Redesigning an antibody against a head-tail adaptor

The target was a head-tail adaptor protein from Actinomycetes, or possibly one domain of it. The site spanned a helix near its N terminus, several strands and nearby loops, mixing hydrophobic and charged side chains.

Target sequence: MGIPAWLLRHEITVEPYEGSGANGPIYGDARTVRCFLDEGRTAVRNSEGREVTAEAVAYCPLDAGIGTEDRVTALGRESRVLTVKRRDGGGLPTPDHLEVALQ

Starting antibody Fv: VH: QVQLVQSGAEVKKPGASVKVSCKASGYDFGYIMLHWVRQAPGQGLEWMGRILLFVHRTKYAPRLQDRVTMTRDTSTSTVYMELSSLRSEDTAVYYCARNQEDTPYPFAVWGQGTTVTVSS VL: DVVMTQSPLSLPVTLGQPASISCKSSQSLLDSTGDNLLNWFQQRPGQSPRRLIYKASNRASGVPDRFSGSGSGTDFTLKISRVEAEDVGVYYCMQDLTLPPTFGQGTRLEIK

Here is the predicted structure of the unmutated complex.
């Protein structure tokens, strides 16, 4: 049981990070992911425990396959994934999801 | 037939705080996207903020963000909006509004409004 | 913030005649799926606002078919085909494409 389709009203393009080459990061083929995109500056905590500012957060199904370092286009703007966290419903009977913070 | 039922009218002095409740009916509390909007006498609508219940995230209007807090109580299906350091210009009717059941379309259901009067 | 501009701000109408309200946004309200995220609300005297139209042209449940919405991008219109006494009130457009959601100034509809 996953996030209801009606909640996933937005679409983002994801280019998976596939490593680094001599000229910087290498990305795989673009794919689309349905999500709930929450625009606006949001303080998030990265894996090093530091607070960073995201310009948007995408709430995605757990099987979205989005990782840190991936390149994401949302609302026509390309950005980098800052953090990916698995989140629960905070005491509500709603499905687990990915919280994908975007630069 | 979902409904939002708000707490009753309040009269407050400048400098006090007010906490307005918005109780949701229906089975879908965790999927509510709830907004608060206020309307000063004779004026238009001013957005105050939003709480997304499925991810427990809030966003506030920048001009209010130092004074407004929105919280939830899952056991009573109630959202609260608290506004502190009240001023006379905070006199308004305060409304909560939510998305349509099983859809993301906002402001489909409105509470009845809560009149808050701030006077000496 | 997206600025929403309504015209006219005051709209006296004869009963049974049509009424038309314009709303213009400072940027396109078209989302990535092709929907225009523009809403219309009616606020009768002493009452909460009531949603009439969502996604520019979709009538909300229970709203009479004399209300219709149209437009795309930045220009939107609410039409009432035959104004009735119960239609007296203030009408607001609102965009929900980006936060903060923003309202027009309101259009006061009165029976002359």
């Amino acid at each position: 049981m996953g996030i209801p389709a009606w909640l996933l009203r937005h679409e983002i393009t994801v280019e998976p990070y596939e490593g680094s080459g001599a000229n910087g990061p290498i990305y795989g083929d673009a794919r689309t992911v349905r999500c709930f995109l929450d625009e606006g500056r949001t303080a998030v905590r990265n894996s090093e425990g530091r607070e960073v500012t995201a310009e948007a957060v995408a709430y995605c199904p757990l099987d979205a396959g989005i990782g840190t370092e991936d390149r994401v286009t949302a609302l026509g703007r390309e950005s980098r994934v800052l953090t990916v966290k698995r989140r629960d419903g905070g005491g509500l009977p709603t499905p687990d999801h990915l919280e994908v913070a975007l630069q | 037939q979902v409904q939002l039922v708000q707490s009753g009218a309040e009269v407050k002095k400048p400098g006090a705080s007010v906490k307005v409740s918005c109780k949701a009916s229906g089975y879908d509390f965790g999927y509510i996207m709830l907004h608060w909007v206020r309307q000063a006498p004779g004026q238009g609508l001013e957005w105050m903020g939003r709480i997304l219940l499925f991810v427990h995230r809030t966003k506030y209007a920048p001009r209010l963000q130092d004074r407004v807090t929105m919280t939830r109580d899952t056991s009573t299906s109630t959202v609260y909006m608290e506004l502190s350091s009240l001023r006379s210009e905070d006199t308004a009717v305060y409304y909560c509004a939510r998305n349509q059941e099983d859809t993301p379309y906002p402001f489909a259901v409105w509470g009845q409004g809560t009149t808050v009067t701030v006077s000496s | 913030d997206v600025v929403m501009t309504q015209s006219p701000l005051s709209l006296p109408v004869t009963l049974g005649q049509p009424a038309s309200i314009s709303c213009k946004s400072s940027q396109s309200l078209l989302d990535s799926t092709g929907d225009n995220l523009l809403n219309w609300f009616q606020q009768r005297p002493g009452q909460s606002p009531r949603r009439l139209i969502y996604k520019a042209s979709n009538r909300a449940s229970g709203v009479p078919d004399r209300f219709s919405g149209s437009g795309s991008g930045t220009d939107f219109t609410l039409k009432i085909s035959r104004v009735e006494a119960e239609d007296v009130g203030v009408y607001y457009c609102m965009q929900d494409l980006t936060l903060p959601p923003t309202f027009g100034q309101g259009t006061r509809l009165e029976i002359k």

Every structure and every effect on binding here came from computer prediction, with nothing measured. Numbering is sequential along each chain; antibody residues are marked VH or VL, and unmarked residues belong to the target.

At the start, the first and third VH loops lay against Trp6, while the second covered Phe36 and Tyr59 and formed salt bridges with Asp38 and Glu99. Each mutant was made from the best design so far and compared with it.

The first mutant changed VH glycine 30 to isoleucine, VH phenylalanine 54 to methionine and VH asparagine 99 to valine. It was a far poorer predicted binder and could not be placed reliably on the target. VH Phe54 had rested against Leu7, Phe36 and Tyr59, while the other two residues only grazed the surface, so losing that ring was a plausible cause.

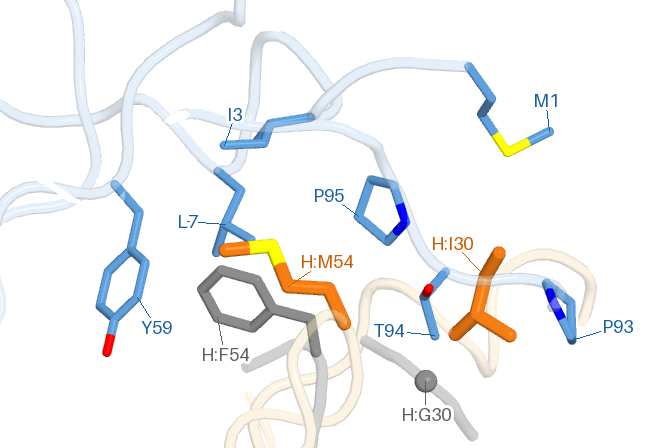
VH phenylalanine 54 to methionine and glycine 30 to isoleucine, with old side chains gray, new ones orange, and target residues including Leu7, Tyr59 and Pro93 blue. Here and below, any dashes link polar atoms that lie close in one sampled model; the text counts only contacts that most of the models share.

Swapping VH arginine 57 to histidine, VL threonine 33 to glutamine and VL leucine 37 to valine gave a mutant that underperformed in silico. The shorter, mostly neutral histidine kept a hydrogen bond to Tyr59 but lost the salt bridge to Glu99. VH Phe54 also traded Tyr59 for Pro95, and faint VL contacts dwindled, leaving several possible causes.

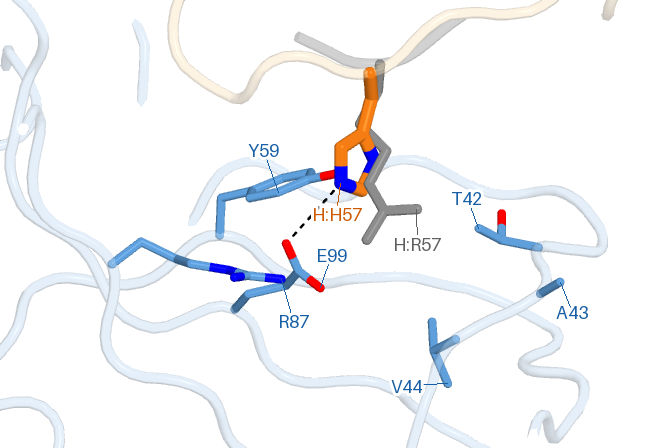
VH arginine 57 to histidine, near Tyr59, Arg87 and Glu99.

Next came VH glycine 30 to isoleucine, VH tyrosine 31 to phenylalanine and VL threonine 33 to leucine. This was a better predicted binder and became the best design so far. VH Ile30 reached Pro93, and VH Phe31 kept Pro4, Trp6 and Pro95 while exchanging Leu7 and Thr94 for Met1. VL Leu33 settled against Glu11 and Arg34. The added nonpolar packing may have outweighed the loss of a hydrogen bond from VH Arg72 to the Gly90 backbone.

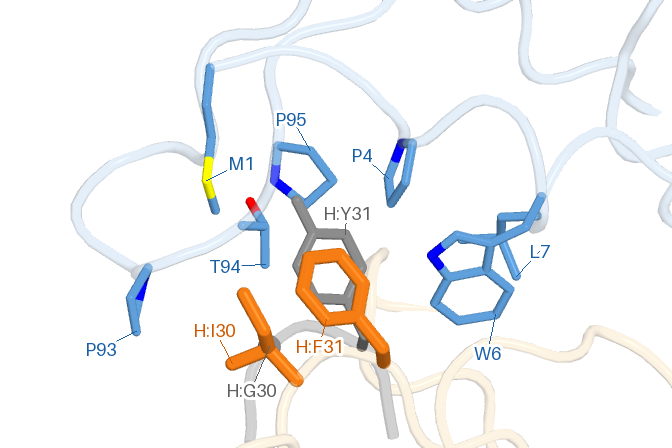
VH tyrosine 31 to phenylalanine and glycine 30 to isoleucine, near Pro4, Trp6, Pro93 and Pro95.

With VH phenylalanine 31 changed to isoleucine and VH valine 55 to leucine, the antibody underperformed badly in silico. The isoleucine held Trp6 and Pro95 but no longer reached Met1 or Pro4. VH Leu55 still met Tyr59, yet neighbouring VH Phe54 came away from Phe36 and Tyr59. Thinner aromatic packing in either loop could have been responsible.

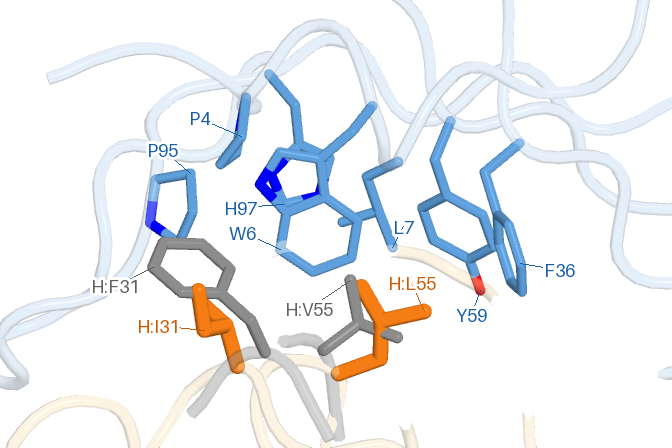
VH phenylalanine 31 to isoleucine and valine 55 to leucine, with Pro4, Trp6, Phe36 and Tyr59.

Pairing VH aspartate 102 to leucine with VL aspartate 96 to glycine produced a much poorer predicted binder. The leucine preserved contact with Trp6, but the glycine gave up a salt bridge and a backbone hydrogen bond to Arg9. VH Pro104 and VH Tyr105 lost interactions with that arginine too, suggesting that VL Asp96 helped hold it between the two chains' third loops.

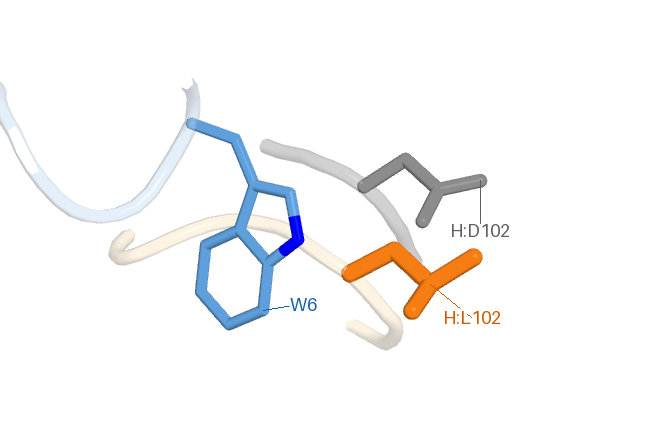
VH aspartate 102 to leucine, beside Trp6.

Another mutant combined VH phenylalanine 54 to leucine with VH aspartate 102 to tyrosine, and underperformed by a wide margin in silico. The tyrosine lay against Trp6, as the aspartate had. The leucine kept only Pro95, losing Leu7, Phe36 and Tyr59, so it was probably too small to span this hydrophobic patch.

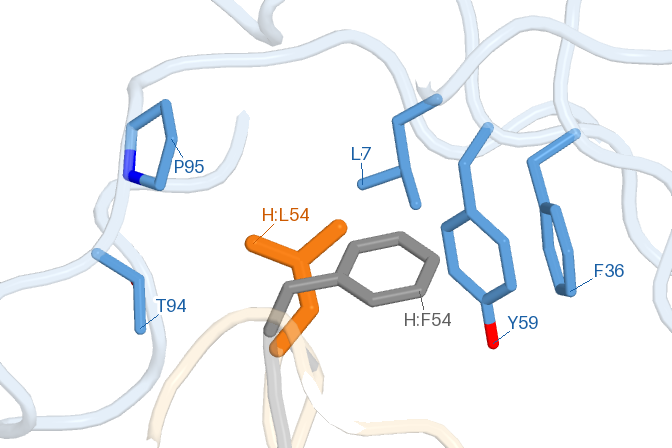
VH phenylalanine 54 to leucine, among Leu7, Phe36, Tyr59 and Pro95.

VH aspartate 102 to tyrosine appeared again, now with VH arginine 57 to lysine and VH threonine 103 to asparagine. This mutant outperformed the best design so far in silico and replaced it. The lysine kept the Glu99 salt bridge and shed both the Tyr59 hydrogen bond and a close approach to positively charged Arg87, perhaps easing repulsion. The other two positions met Trp6 much as before. Since the tyrosine was tolerated here, VH Leu54 looked the likelier problem in the previous mutant.

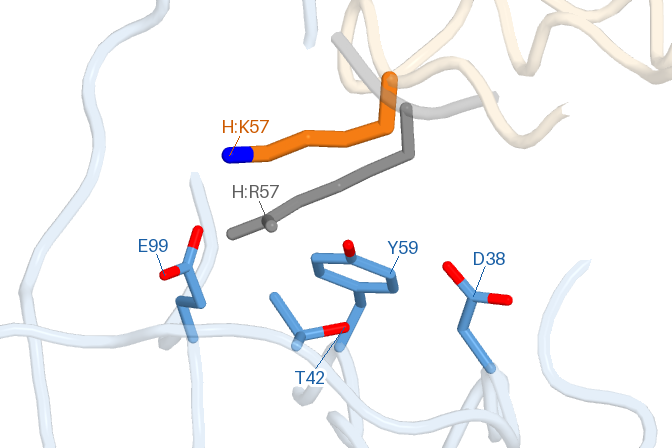
VH arginine 57 to lysine, with Asp38, Tyr59 and Glu99.

Changing VH proline 106 to glycine, VL serine 32 to glycine and VL threonine 98 to glutamine left predicted binding about the same, and the swaps were not kept. The serine's hydrogen bond to the Glu11 backbone disappeared, as did the proline's glancing contact with Arg9, so neither seemed essential. The glutamine, like the threonine, only brushed Glu39.

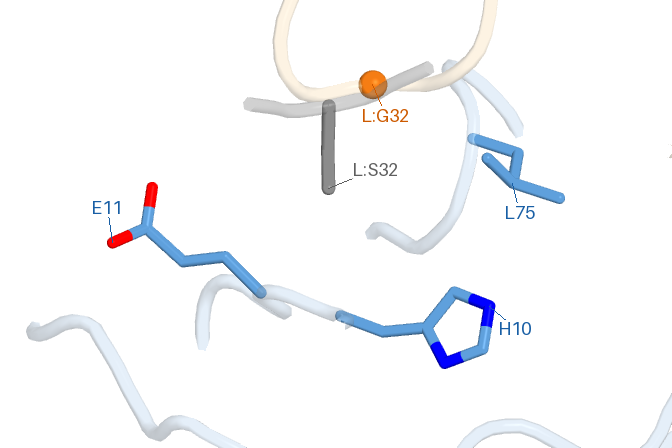
VL serine 32 to glycine, near His10, Glu11 and Leu75.

Returning VH phenylalanine 31 to tyrosine while swapping VH leucine 52 to aspartate made a far poorer predicted binder, with no dependable model of the complex. Tyrosine had been accommodated in the starting antibody, so suspicion fell mainly on the aspartate. It put a negative charge where leucine had covered Phe36, close to acidic Asp38.

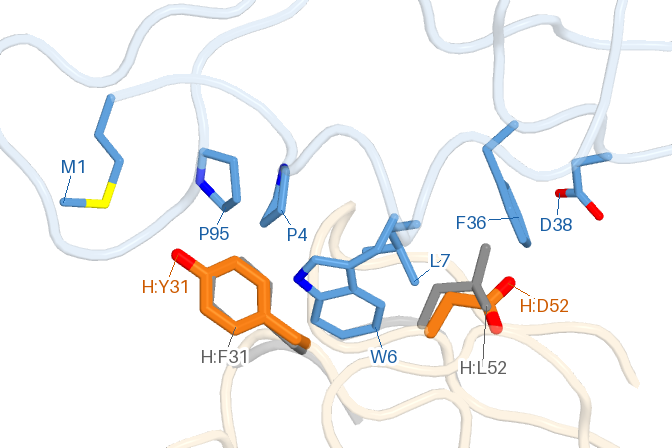
VH phenylalanine 31 to tyrosine and leucine 52 to aspartate, with Trp6, Phe36 and Asp38.

The mutant carrying VH valine 55 to arginine, VL aspartate 96 to glutamine and VL leucine 99 to arginine underperformed severely in silico. Its placement was too uncertain to read new contacts. A long, charged side chain may have fitted poorly where valine had met Tyr59 and His97, and neutral glutamine could not reproduce the salt bridge to Arg9.

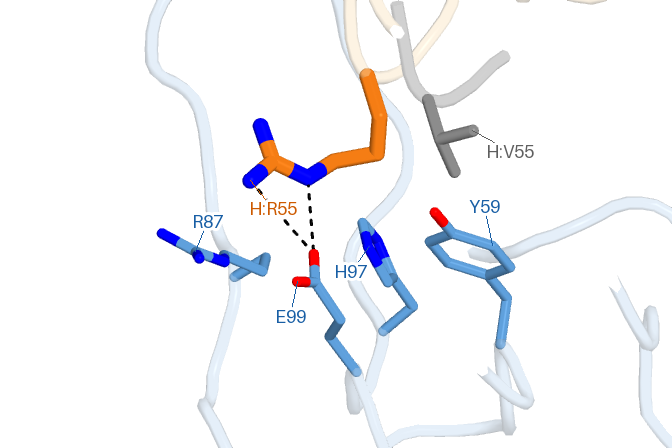
VH valine 55 to arginine, near Tyr59, Arg87, His97 and Glu99.

VH leucine 52 to valine, VH valine 55 to leucine and VL leucine 99 to tyrosine together yielded a much poorer predicted binder. Both VH positions kept their partners, VH Leu55 added Phe36, and the tyrosine skimmed Glu39. Elsewhere, VH Met33 left Leu7, and VH Lys57 exchanged its Glu99 salt bridge for contact with Tyr59. These modest shifts did not explain so large a drop.

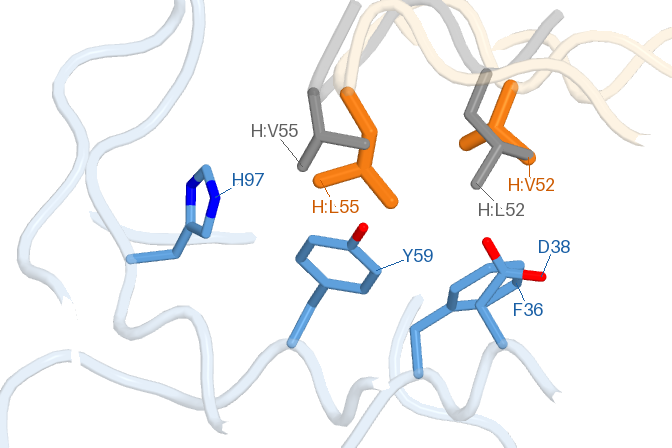
VH valine 55 to leucine and leucine 52 to valine, beside Phe36, Tyr59 and His97.

After swaps of VH tyrosine 102 to glycine and VL aspartate 35 to asparagine, the antibody performed about equally in silico, and the best design so far stood. The glycine made only slight contact with Trp6, and the VL position had no lasting partner either way. The tyrosine's packing against Trp6 apparently contributed little.

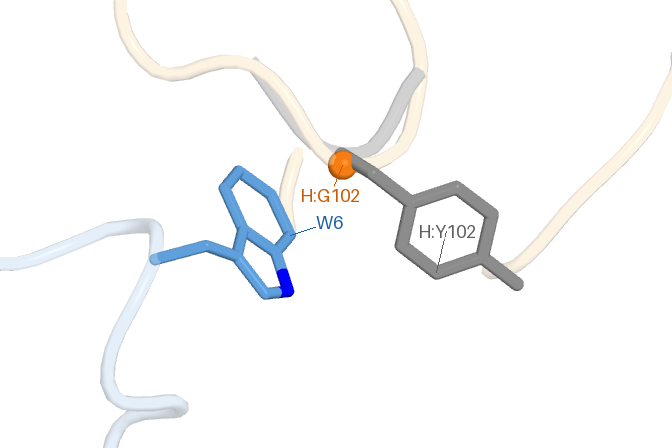
VH tyrosine 102 to glycine, beside Trp6.

A further mutant changed VH leucine 52 to tyrosine, VH tyrosine 102 to leucine and VL aspartate 31 to valine. It was a far poorer predicted binder. The contacts offered no clear reason, since those with Phe36 and Trp6 persisted and the valine gained Leu75. One possibility was that the space beside Phe36 suited leucine's shape more than a bulky ring or the shorter valine tried earlier.

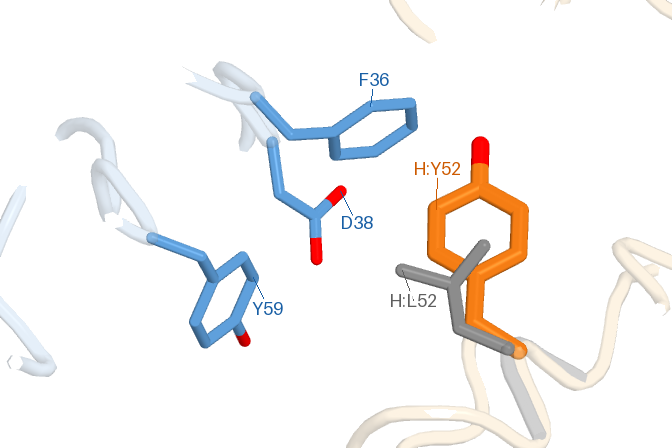
VH leucine 52 to tyrosine, with Phe36, Asp38 and Tyr59.

Combining VH lysine 59 to histidine, VL aspartate 31 to phenylalanine and VL leucine 33 to histidine gave a poorer predicted binder. VH His59 leaned on Gly40 but lacked the lysine's salt bridge to Asp38 and hydrogen bond to the Glu39 backbone, while VL His33 drew back from Glu11 and Arg34. VL Phe31 found Arg9, His10 and Leu75, and the third VL loop gained hydrogen bonds to Glu39, but these apparently did not compensate.

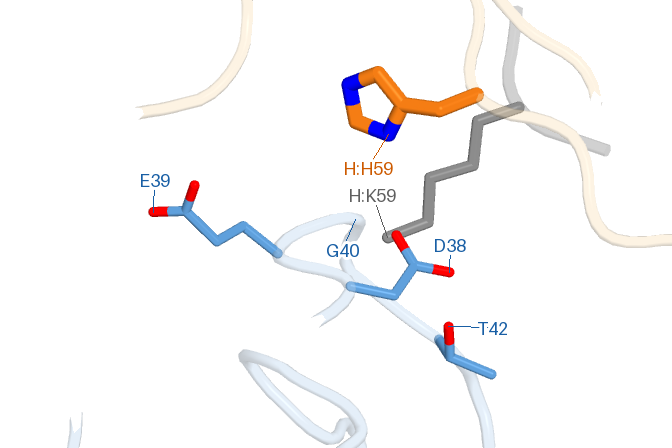
VH lysine 59 to histidine, near Asp38, Glu39 and Gly40.

With VH methionine 33 swapped to isoleucine and VL alanine 60 to aspartate, the next mutant outperformed the best design so far in silico and was carried forward. The isoleucine touched Leu7 and Phe36 as methionine had, and the VL position made no consistent contact. VH Phe54 regained Tyr59, while VH Lys57 lost its Glu99 salt bridge. A stiffer, branched side chain may have steadied the hydrophobic cluster, although neither swap was tested alone.

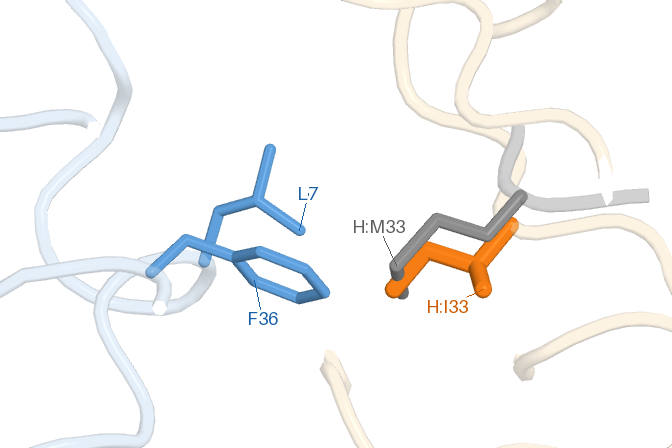
VH methionine 33 to isoleucine, beside Leu7 and Phe36.

Swapping VH tyrosine 102 to histidine and VH asparagine 103 to serine made no appreciable difference to predicted binding, and neither was retained. The histidine took over the contact with Trp6, and the serine stayed at its fringe, again suggesting a tolerant stretch of loop.

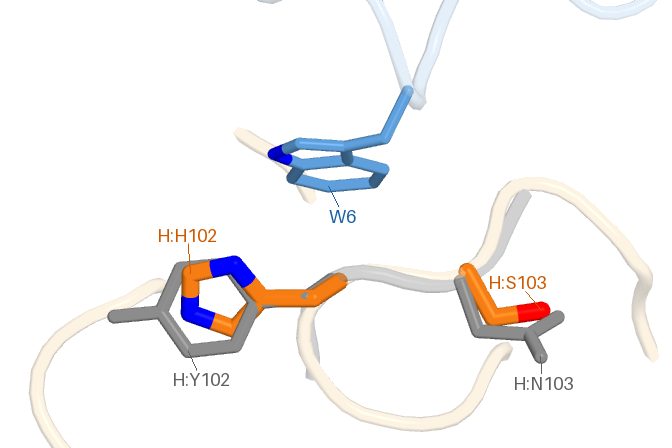
VH tyrosine 102 to histidine and asparagine 103 to serine, near Trp6.

A mutant with VH arginine 50 to phenylalanine, VH proline 104 to asparagine and VL leucine 33 to tyrosine underperformed heavily in silico. The arginine's salt bridge to Asp38 vanished, as did the proline's packing against Trp6, Leu7 and Arg9. The antibody shifted, with VH Phe50 meeting Trp6 and VH Phe31 leaving Pro4 and Trp6. VL Tyr33 formed a hydrogen bond to Arg34, but this seemingly could not offset the lost anchors.

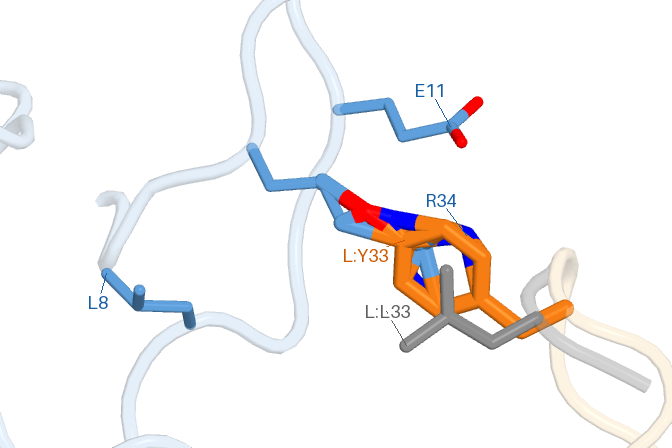
VL leucine 33 to tyrosine near Leu8, Glu11 and Arg34, with the old antibody laid onto the new pose.

The best design overall was the mutant that introduced VH Ile33 and VL Asp60, a far better predicted binder than the start, with a confidently modelled interface. It had inherited VH Ile30, VH Phe31, VH Lys57, VH Tyr102, VH Asn103 and VL Leu33.

Final sequence: VH: QVQLVQSGAEVKKPGASVKVSCKASGYDFIFIILHWVRQAPGQGLEWMGRILLFVHKTKYAPRLQDRVTMTRDTSTSTVYMELSSLRSEDTAVYYCARNQEYNPYPFAVWGQGTTVTVSS VL: DVVMTQSPLSLPVTLGQPASISCKSSQSLLDSLGDNLLNWFQQRPGQSPRRLIYKASNRDSGVPDRFSGSGSGTDFTLKISRVEAEDVGVYYCMQDLTLPPTFGQGTRLEIK

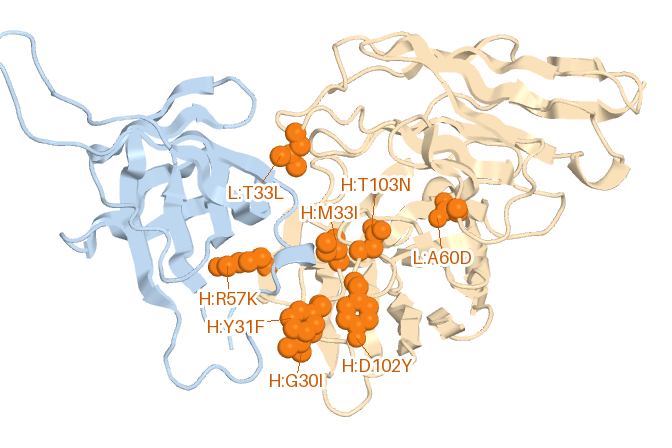
The whole final complex, with the target pale blue, the antibody pale orange and side chains that differ from the start as orange spheres.

Because swaps always came in groups, preferences at single positions remained inferences. The predictions favored a closely fitted hydrophobic centre: an aromatic ring at VH 31 against Pro4, Trp6 and Pro95, isoleucine at VH 33 against Leu7 and Phe36, and phenylalanine at VH 54 spanning Leu7, Phe36 and Tyr59. VH Leu52, VH Val55 and VH Pro104 completed that surface. Around it, they favored complementary charges, with VH Arg50 and VH Lys59 facing Asp38 and VL Asp96 facing Arg9, plus leucine at VL 33 against Glu11 and Arg34. The Glu99 salt bridge appeared dispensable, and VH 102 and VH 103 accepted several side chains.

The changes to avoid, by these predictions, were removing the rings at VH 31 or VH 54, resizing or charging VH 52 or VH 55, and neutralizing the partners of Asp38 and Arg9. Extra contacts at the rim did not rescue predicted binding in mutants that disturbed those positions.